Engineer: The target is a substrate-binding domain-containing protein from Micrococcales, and the binder is a nanobody. Both chains are numbered sequentially from their first residue.
Target sequence: MTVLRGDFTRASGRRAAEELLAAGVPAALIAANDQMALGALDVLRGAGIRVPDDVLVTGFDGIEAAALSQPPLTTIRQPMIDLGRAAVQVLARRLENAEADPVVARLPLQILLRESSQRPV
Starting nanobody, our first working design: QVQLVESGGGLVQAGGSLRLSCAASGFTASRYQTHWYRQAPGKEREWVAAINSIDGSTHYADSVKGRFTISRDNAKNTVYLQMNSLKPEDTAVYYCNVFVSYSIGYNDNYWGQGTQVTVSA

Modelled complex:
Amino acid sequence: MTVLRGDFTRASGRRAAEELLAAGVPAALIAANDQMALGALDVLRGAGIRVPDDVLVTGFDGIEAAALSQPPLTTIRQPMIDLGRAAVQVLARRLENAEADPVVARLPLQILLRESSQRPV
Amino acid sequence: QVQLVESGGGLVQAGGSLRLSCAASGFTASRYQTHWYRQAPGKEREWVAAINSIDGSTHYADSVKGRFTISRDNAKNTVYLQMNSLKPEDTAVYYCNVFVSYSIGYNDNYWGQGTQVTVSA
């Protein structure tokens, strides 16, 4: 399993995937976000490497393009509005009581399982 | 034991042609891909071409499309890279790679020792 690193753009995902291919095809690519994962899918397809049959690919964000890719991309949807609300609420509590203990908030994430990480039965 | 032996490298003038061979032995997988990679002095290894064992499909890097042709002779268990219209930029050690995907999380990459191609101006 190999983590795909870049600047969160599709172009950086393409470049990182090209570098990983040069080292040998991994069993799985974990991209930092969906845009980079889509870039990796472009590179793998161009090299004749099949997803999921040869390589599993996952992203992060849950953008619309991830559902429409070939294959559709397994990703994690973040509730960005809810995340922002939780962060503001934690900050507000600390401003009201500077001696308050740190708060760890857990927000639900949705795993969107799609064909990019599932072998057909 | 899997063994890959590249041959056919050499010195050629720009505009010339060479045919590389990758003879494979000692593996039993029916589902695999053969790739050619190259590494120029002082540069990272880059992907060049691929052929799939199942459907015979071929794929090429943009830098070699129209000039290089990958093919397979099943009777000899050998993959060829026909390189035409060679440029000085094609100077590199060329590596054969066999990629075998067994199941999720289990794949192998096998590498040959490489063959030198030198293209003089």
Every structure and binding effect discussed here is inferred by computation, not observed in an experiment. The first mutation is histidine 59 to asparagine, in the binder's CDR2. How does it fare?

Analyst: This variant is inferior by the score, and by a large margin, so the starting design stays. In that design, the binder's His59 packs against the target's Gly46, Ala47 and Gly48. With Asn59 the model finds no placement it can trust, so no new contacts can be read. Asparagine is smaller and lacks the aromatic ring, which probably leaves these small target residues poorly covered.

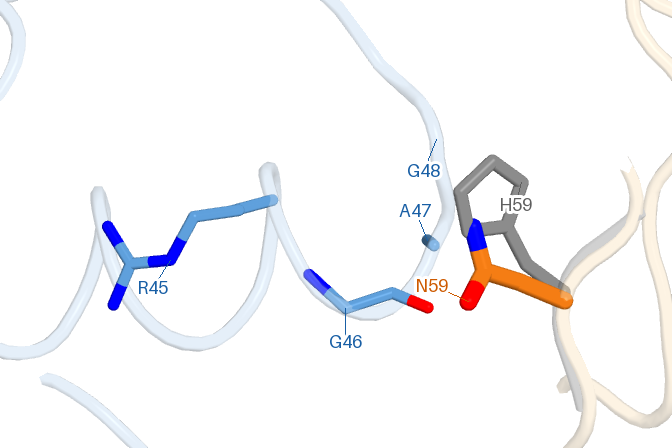
Histidine 59 to asparagine, old side chain gray and new one orange, laid onto the earlier pose beside the target's Arg45, Gly46, Ala47 and Gly48 in blue. These views use one predicted model apiece and draw its polar contacts as dashes; the text goes by what most predictions agree on, which may be fewer bonds.

Engineer: Next is asparagine 109 to phenylalanine, late in CDR3. It trades a polar amide for a large aromatic ring. What happens?

Analyst: The calculation strongly disfavors it, and the working design is unchanged. Asn109 packs on the target's Gly24, and its side chain hydrogen-bonds to the backbone of the target's Val25. The predicted complex becomes unreliable with Phe109. A likely reason is that phenylalanine cannot make that side-chain hydrogen bond.

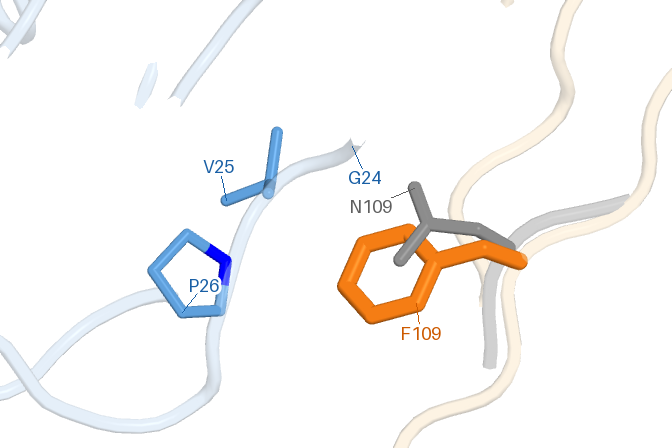
Asparagine 109 to phenylalanine, laid onto the earlier pose near the target's Gly24, Val25 and Pro26.

Engineer: In CDR1, arginine 31 to asparagine removes a positive charge. Does that matter?

Analyst: It is computed to be neutral, about level with the working design, and is not carried forward. The binder's Arg31 sits near two target residues of the same charge, Arg50 and Arg119. Asn31 instead hydrogen-bonds to the target's Arg50, and the binder's Ser101 gains a hydrogen bond to the target's Asp54. Relieving like charges looks helpful on paper, but the contacts don't explain why no net gain is predicted.

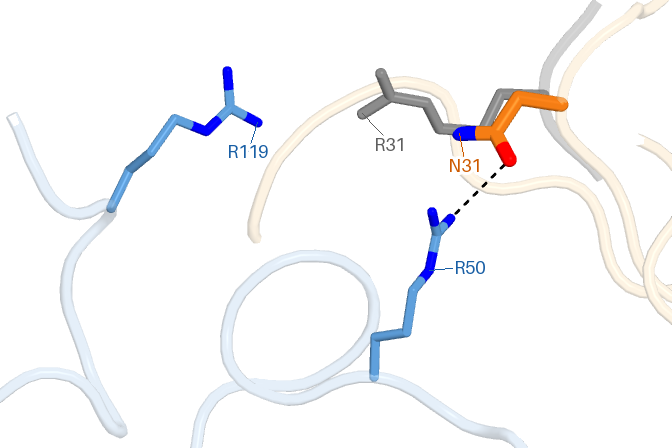
Arginine 31 to asparagine, with the target's Arg50 and Arg119.

Engineer: Serine 101 to tyrosine puts a much bulkier side chain into CDR3. What does the prediction say?

Analyst: The variant is computed to be highly unfavorable, so we keep the starting design. Ser101 makes a side-chain hydrogen bond to the backbone of the target's Asp53. Once tyrosine replaces it, the model no longer gives a dependable pose. Tyrosine also has a hydroxyl, so sheer size is the likelier problem, though that is an inference.

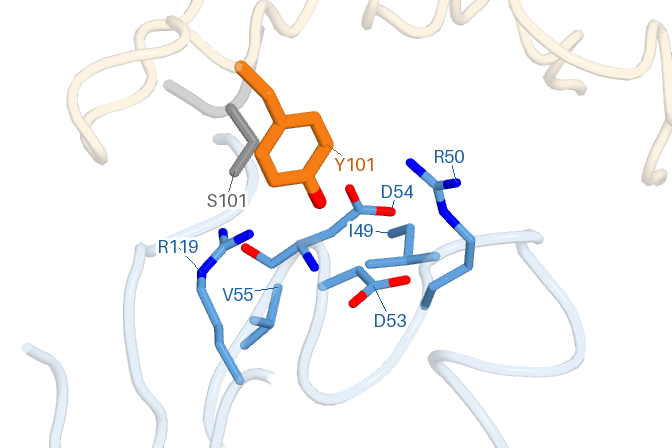
Serine 101 to tyrosine, laid onto the earlier pose near the target's Ile49, Arg50, Asp53, Asp54, Val55 and Arg119.

Engineer: Also in CDR3, phenylalanine 99 to isoleucine swaps an aromatic side chain for a branched aliphatic one. Is it tolerated?

Analyst: By the score it is inferior, plainly though not drastically, and it is not adopted. Phe99 packs on the target's Val25 and Asp54. For Ile99 the predicted arrangement is too uncertain to say what replaces those contacts. Isoleucine is still hydrophobic, so lost greasiness is a poor explanation; its different shape may fit less well here.

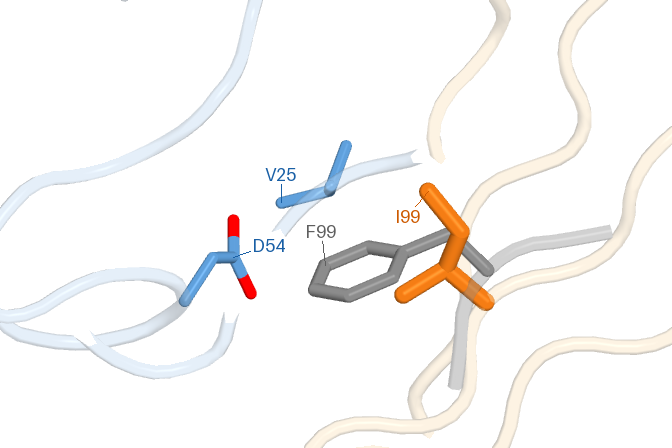
Phenylalanine 99 to isoleucine, with the target's Val25 and Asp54.

Engineer: Serine 53 to asparagine is in CDR2, where one small polar residue replaces another. What is its effect?

Analyst: This mutation is favored by the calculation, a plain improvement, and the variant becomes the working design. Neither Ser53 nor Asn53 keeps a steady contact with the target. The predicted benefit therefore has no visible cause at the interface, and the contacts leave it unexplained.

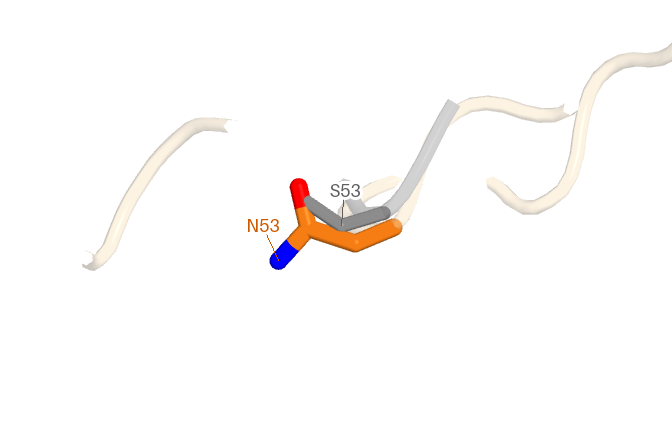
Serine 53 to asparagine, with no target residue close enough to be drawn.

Engineer: Asn53 is now in place. On that background, isoleucine 104 to proline changes a flexible hydrophobic side chain in CDR3 to a rigid one. How does it compare?

Analyst: There is no meaningful difference by the score, so Ile104 stays. Ile104 packs on the target's Leu56 and Arg119, while Pro104 packs on the target's Pro52 and Arg119. The binder's Ser101 also gains packing on the target's Asp54. Both side chains are hydrophobic, and one set of contacts seems to substitute for the other.

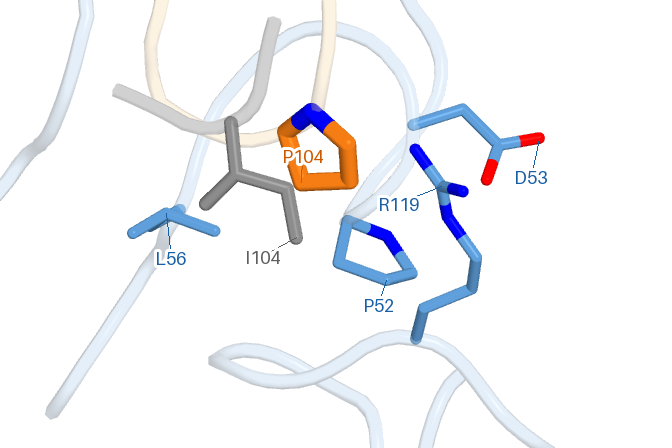
Isoleucine 104 to proline, with the target's Pro52, Asp53, Leu56 and Arg119.

Engineer: Back in CDR1, what does histidine 35 to asparagine do?

Analyst: It is strongly disfavored by the calculation, and the working design still carries His35. That histidine packs on the target's Ile49, a hydrophobic residue. The model cannot place the Asn35 variant with confidence. Asparagine is smaller, more polar and not aromatic, so it probably offers Ile49 a weaker partner.

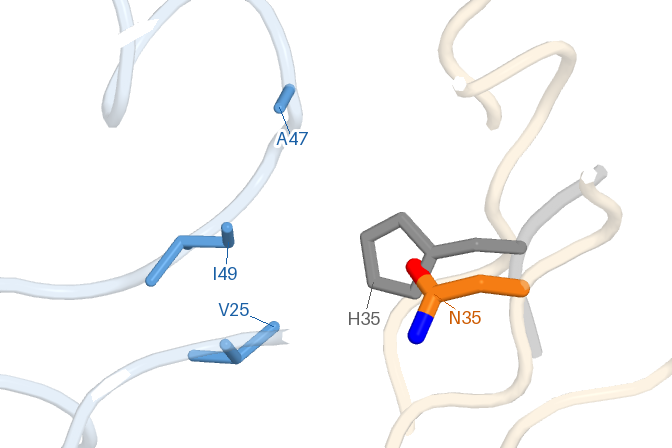
Histidine 35 to asparagine, with the target's Val25, Ala47 and Ile49.

Engineer: Glycine 105 to alanine adds just one methyl group in CDR3. Is that enough to register?

Analyst: Yes: the variant is computed to be unfavorable, a plain loss, and Gly105 is retained. The glycine only grazes the target's Ala27, and Ala105 makes similarly marginal contact with Ala27 and Arg119. The backbone of the binder's Ser103 even gains a hydrogen bond to the target's Arg119. These contacts don't account for the loss; glycine's greater backbone freedom may matter, but that is only a possibility.

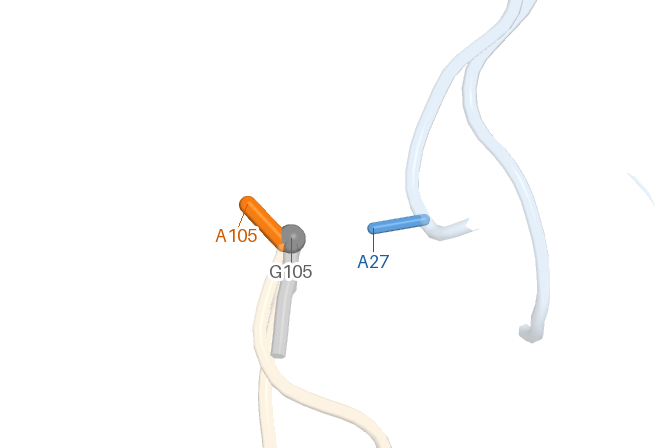
Glycine 105 to alanine, with the target's Ala27.

Engineer: What about asparagine 107 to glutamate, which brings a negative charge into CDR3?

Analyst: That is inferior by the score, with a large drop, and Asn107 remains. Its side chain hydrogen-bonds to the backbone of the target's Pro26 and Asp54, and it packs on the target's Ala27. No reliable set of contacts emerges for Glu107. Placing a negative charge near the acidic Asp54 is a plausible cause.

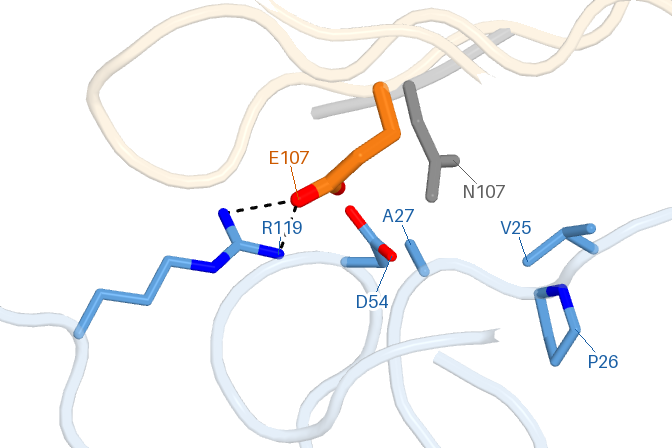
Asparagine 107 to glutamate, with the target's Val25, Pro26, Ala27, Asp54 and Arg119.

Engineer: Position 59 in CDR2 comes up again, this time as histidine 59 to lysine. Does a long, positively charged chain work there?

Analyst: The calculation disfavors it heavily, and His59 stays. In the current working design His59 packs on the target's Ala47 and Gly48. With Lys59 the pose is again too doubtful to interpret. Lysine is long, so reach alone seems insufficient; like asparagine, it lacks the aromatic ring, and that shared loss is the simplest inference.

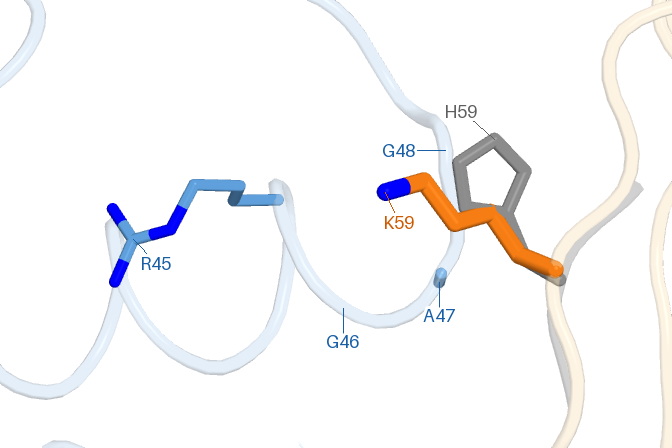
Histidine 59 to lysine, with the target's Arg45, Gly46, Ala47 and Gly48.

Engineer: Now asparagine 107 to tryptophan, a large aromatic residue at the CDR3 position where glutamate was tried. What is the result?

Analyst: It is computed to be highly unfavorable, so the working design does not change. Asn107's hydrogen bonds to the backbone of the target's Pro26 and Asp54, and its packing on Ala27, have no trustworthy replacement in the model. Tryptophan is far bulkier and lacks the amide group, which probably suits this polar contact point badly.

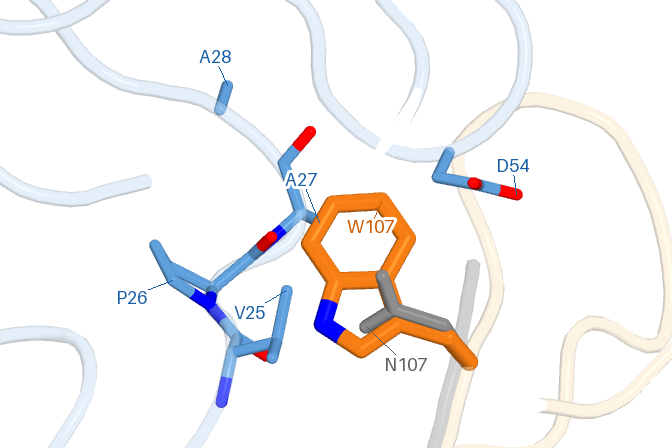
Asparagine 107 to tryptophan, laid onto the earlier pose near the target's Val25, Pro26, Ala27, Ala28 and Asp54.

Engineer: Asparagine 109 to leucine tests a smaller hydrophobic side chain than phenylalanine. How does that one do?

Analyst: Its score is far inferior, and Asn109 is kept. Here Asn109 packs on the target's Gly24 and Val25 and hydrogen-bonds to Val25's backbone. The Leu109 complex is not confidently predicted. Leucine is close to asparagine in size but cannot hydrogen-bond through its side chain, which points to polarity as the likely requirement.

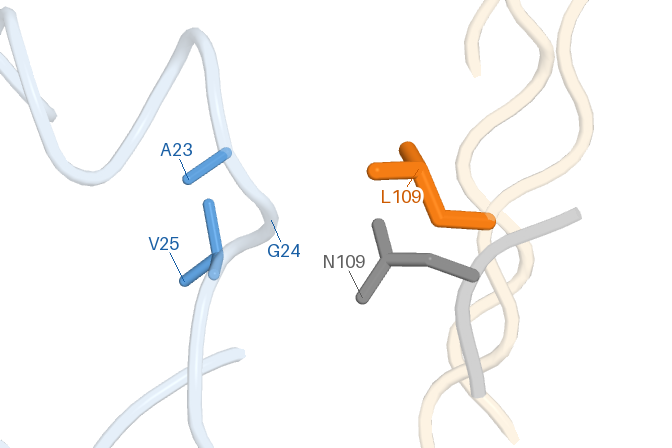
Asparagine 109 to leucine, with the target's Ala23, Gly24 and Val25.

Engineer: Phenylalanine 99 to glycine removes the side chain altogether. What follows?

Analyst: The variant is strongly disfavored by the calculation, and Phe99 stays in the working design. The phenylalanine's packing on the target's Val25 and Asp54 has no counterpart, because glycine has no side chain to provide it. The model also loses confidence in the pose, so the inference is simply that something must fill this spot.

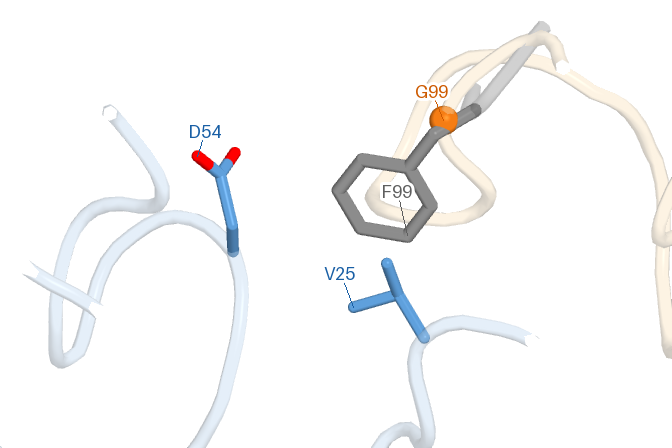
Phenylalanine 99 to glycine, laid onto the earlier pose near the target's Val25 and Asp54.

Engineer: At the same position, phenylalanine 99 to leucine keeps a hydrophobic side chain but drops the ring. Where does it land?

Analyst: It is superior by the score, a plain gain, and becomes the new working design, now with Asn53 and Leu99. Leu99 keeps the packing on the target's Val25 and Asp54. Elsewhere, the binder's His59 gains packing on the target's Gly46, Ser101 on Asp54, and Ile104 on Pro52. Leucine's smaller, non-aromatic side chain may let neighboring residues settle closer, though this is an inference.

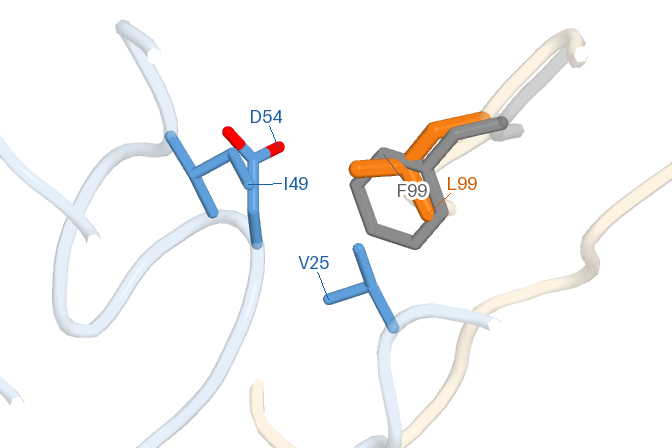
Phenylalanine 99 to leucine, with the target's Val25, Ile49 and Asp54.

Engineer: On that design, serine 101 to arginine sets a positive charge near the target's acidic Asp53 and Asp54. Does the charge help?

Analyst: No, the variant is computed to be far less favorable, and Ser101 remains. Ser101 hydrogen-bonds to and packs on the target's Asp54. Arg101 hydrogen-bonds to the backbone of Asp53 and packs on both aspartates, yet Leu99 loses its packing on Asp54, and Ile104 loses Pro52 and Leu56. The larger side chain probably disturbs its neighbors more than its charge helps.

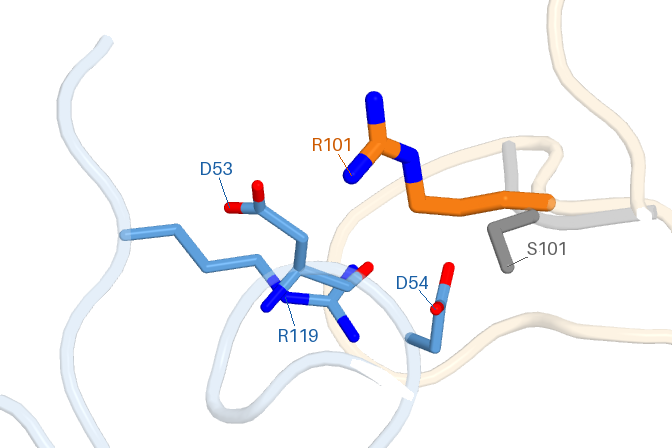
Serine 101 to arginine, with the target's Asp53, Asp54 and Arg119.

Engineer: Which design stands at the end?

Analyst: The one with serine 53 to asparagine and phenylalanine 99 to leucine. It is far superior to the start by the score, and its predicted interface is held with moderate confidence.
Final nanobody sequence: QVQLVESGGGLVQAGGSLRLSCAASGFTASRYQTHWYRQAPGKEREWVAAINNIDGSTHYADSVKGRFTISRDNAKNTVYLQMNSLKPEDTAVYYCNVLVSYSIGYNDNYWGQGTQVTVSA

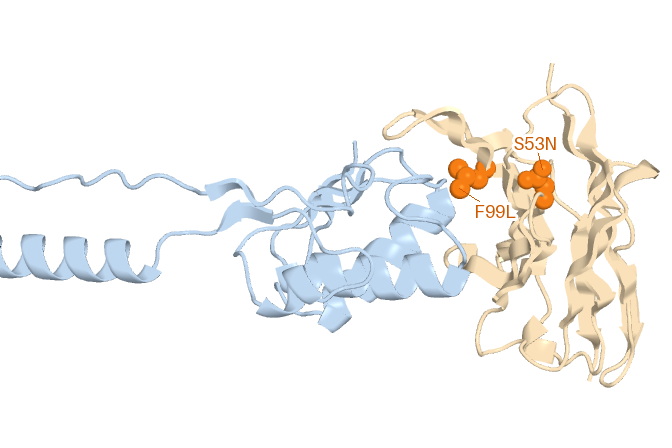
The whole final complex, target pale blue and binder pale orange, with the side chains that differ from the start as orange spheres.

Engineer: What does this target want from a binder?

Analyst: The predictions favor a CDR3 that meets the target's loops with small polar and modest hydrophobic side chains. Positions 107 and 109 favor asparagine, whose side chain bonds to the backbone around the target's Val25 and Pro26; every replacement tried there scores far worse, whether charged, aromatic or aliphatic. Position 101 favors small serine beside Asp53 and Asp54, and bulk should be avoided even when its charge looks complementary. Position 99 needs a hydrophobic side chain of the right shape: leucine beats phenylalanine, while isoleucine and especially glycine do worse. Position 104 accepts isoleucine or proline against Pro52, Leu56 and Arg119. Glycine is preferred at 105, for reasons the contacts don't show.

From the other loops, histidine is favored at 59 against Gly46, Ala47 and Gly48, and at 35 against Ile49; asparagine fails at both, and lysine fails at 59. Position 31 tolerates arginine or asparagine near the target's Arg50. Asparagine at 53 is predicted to help without touching the target, so a useful mutation need not sit at a contact. Framework residues such as Tyr37 and Trp47 also pack on the target, on Leu21 and Ala22 and on Ala47 respectively, but no variant tests them, so their importance remains open.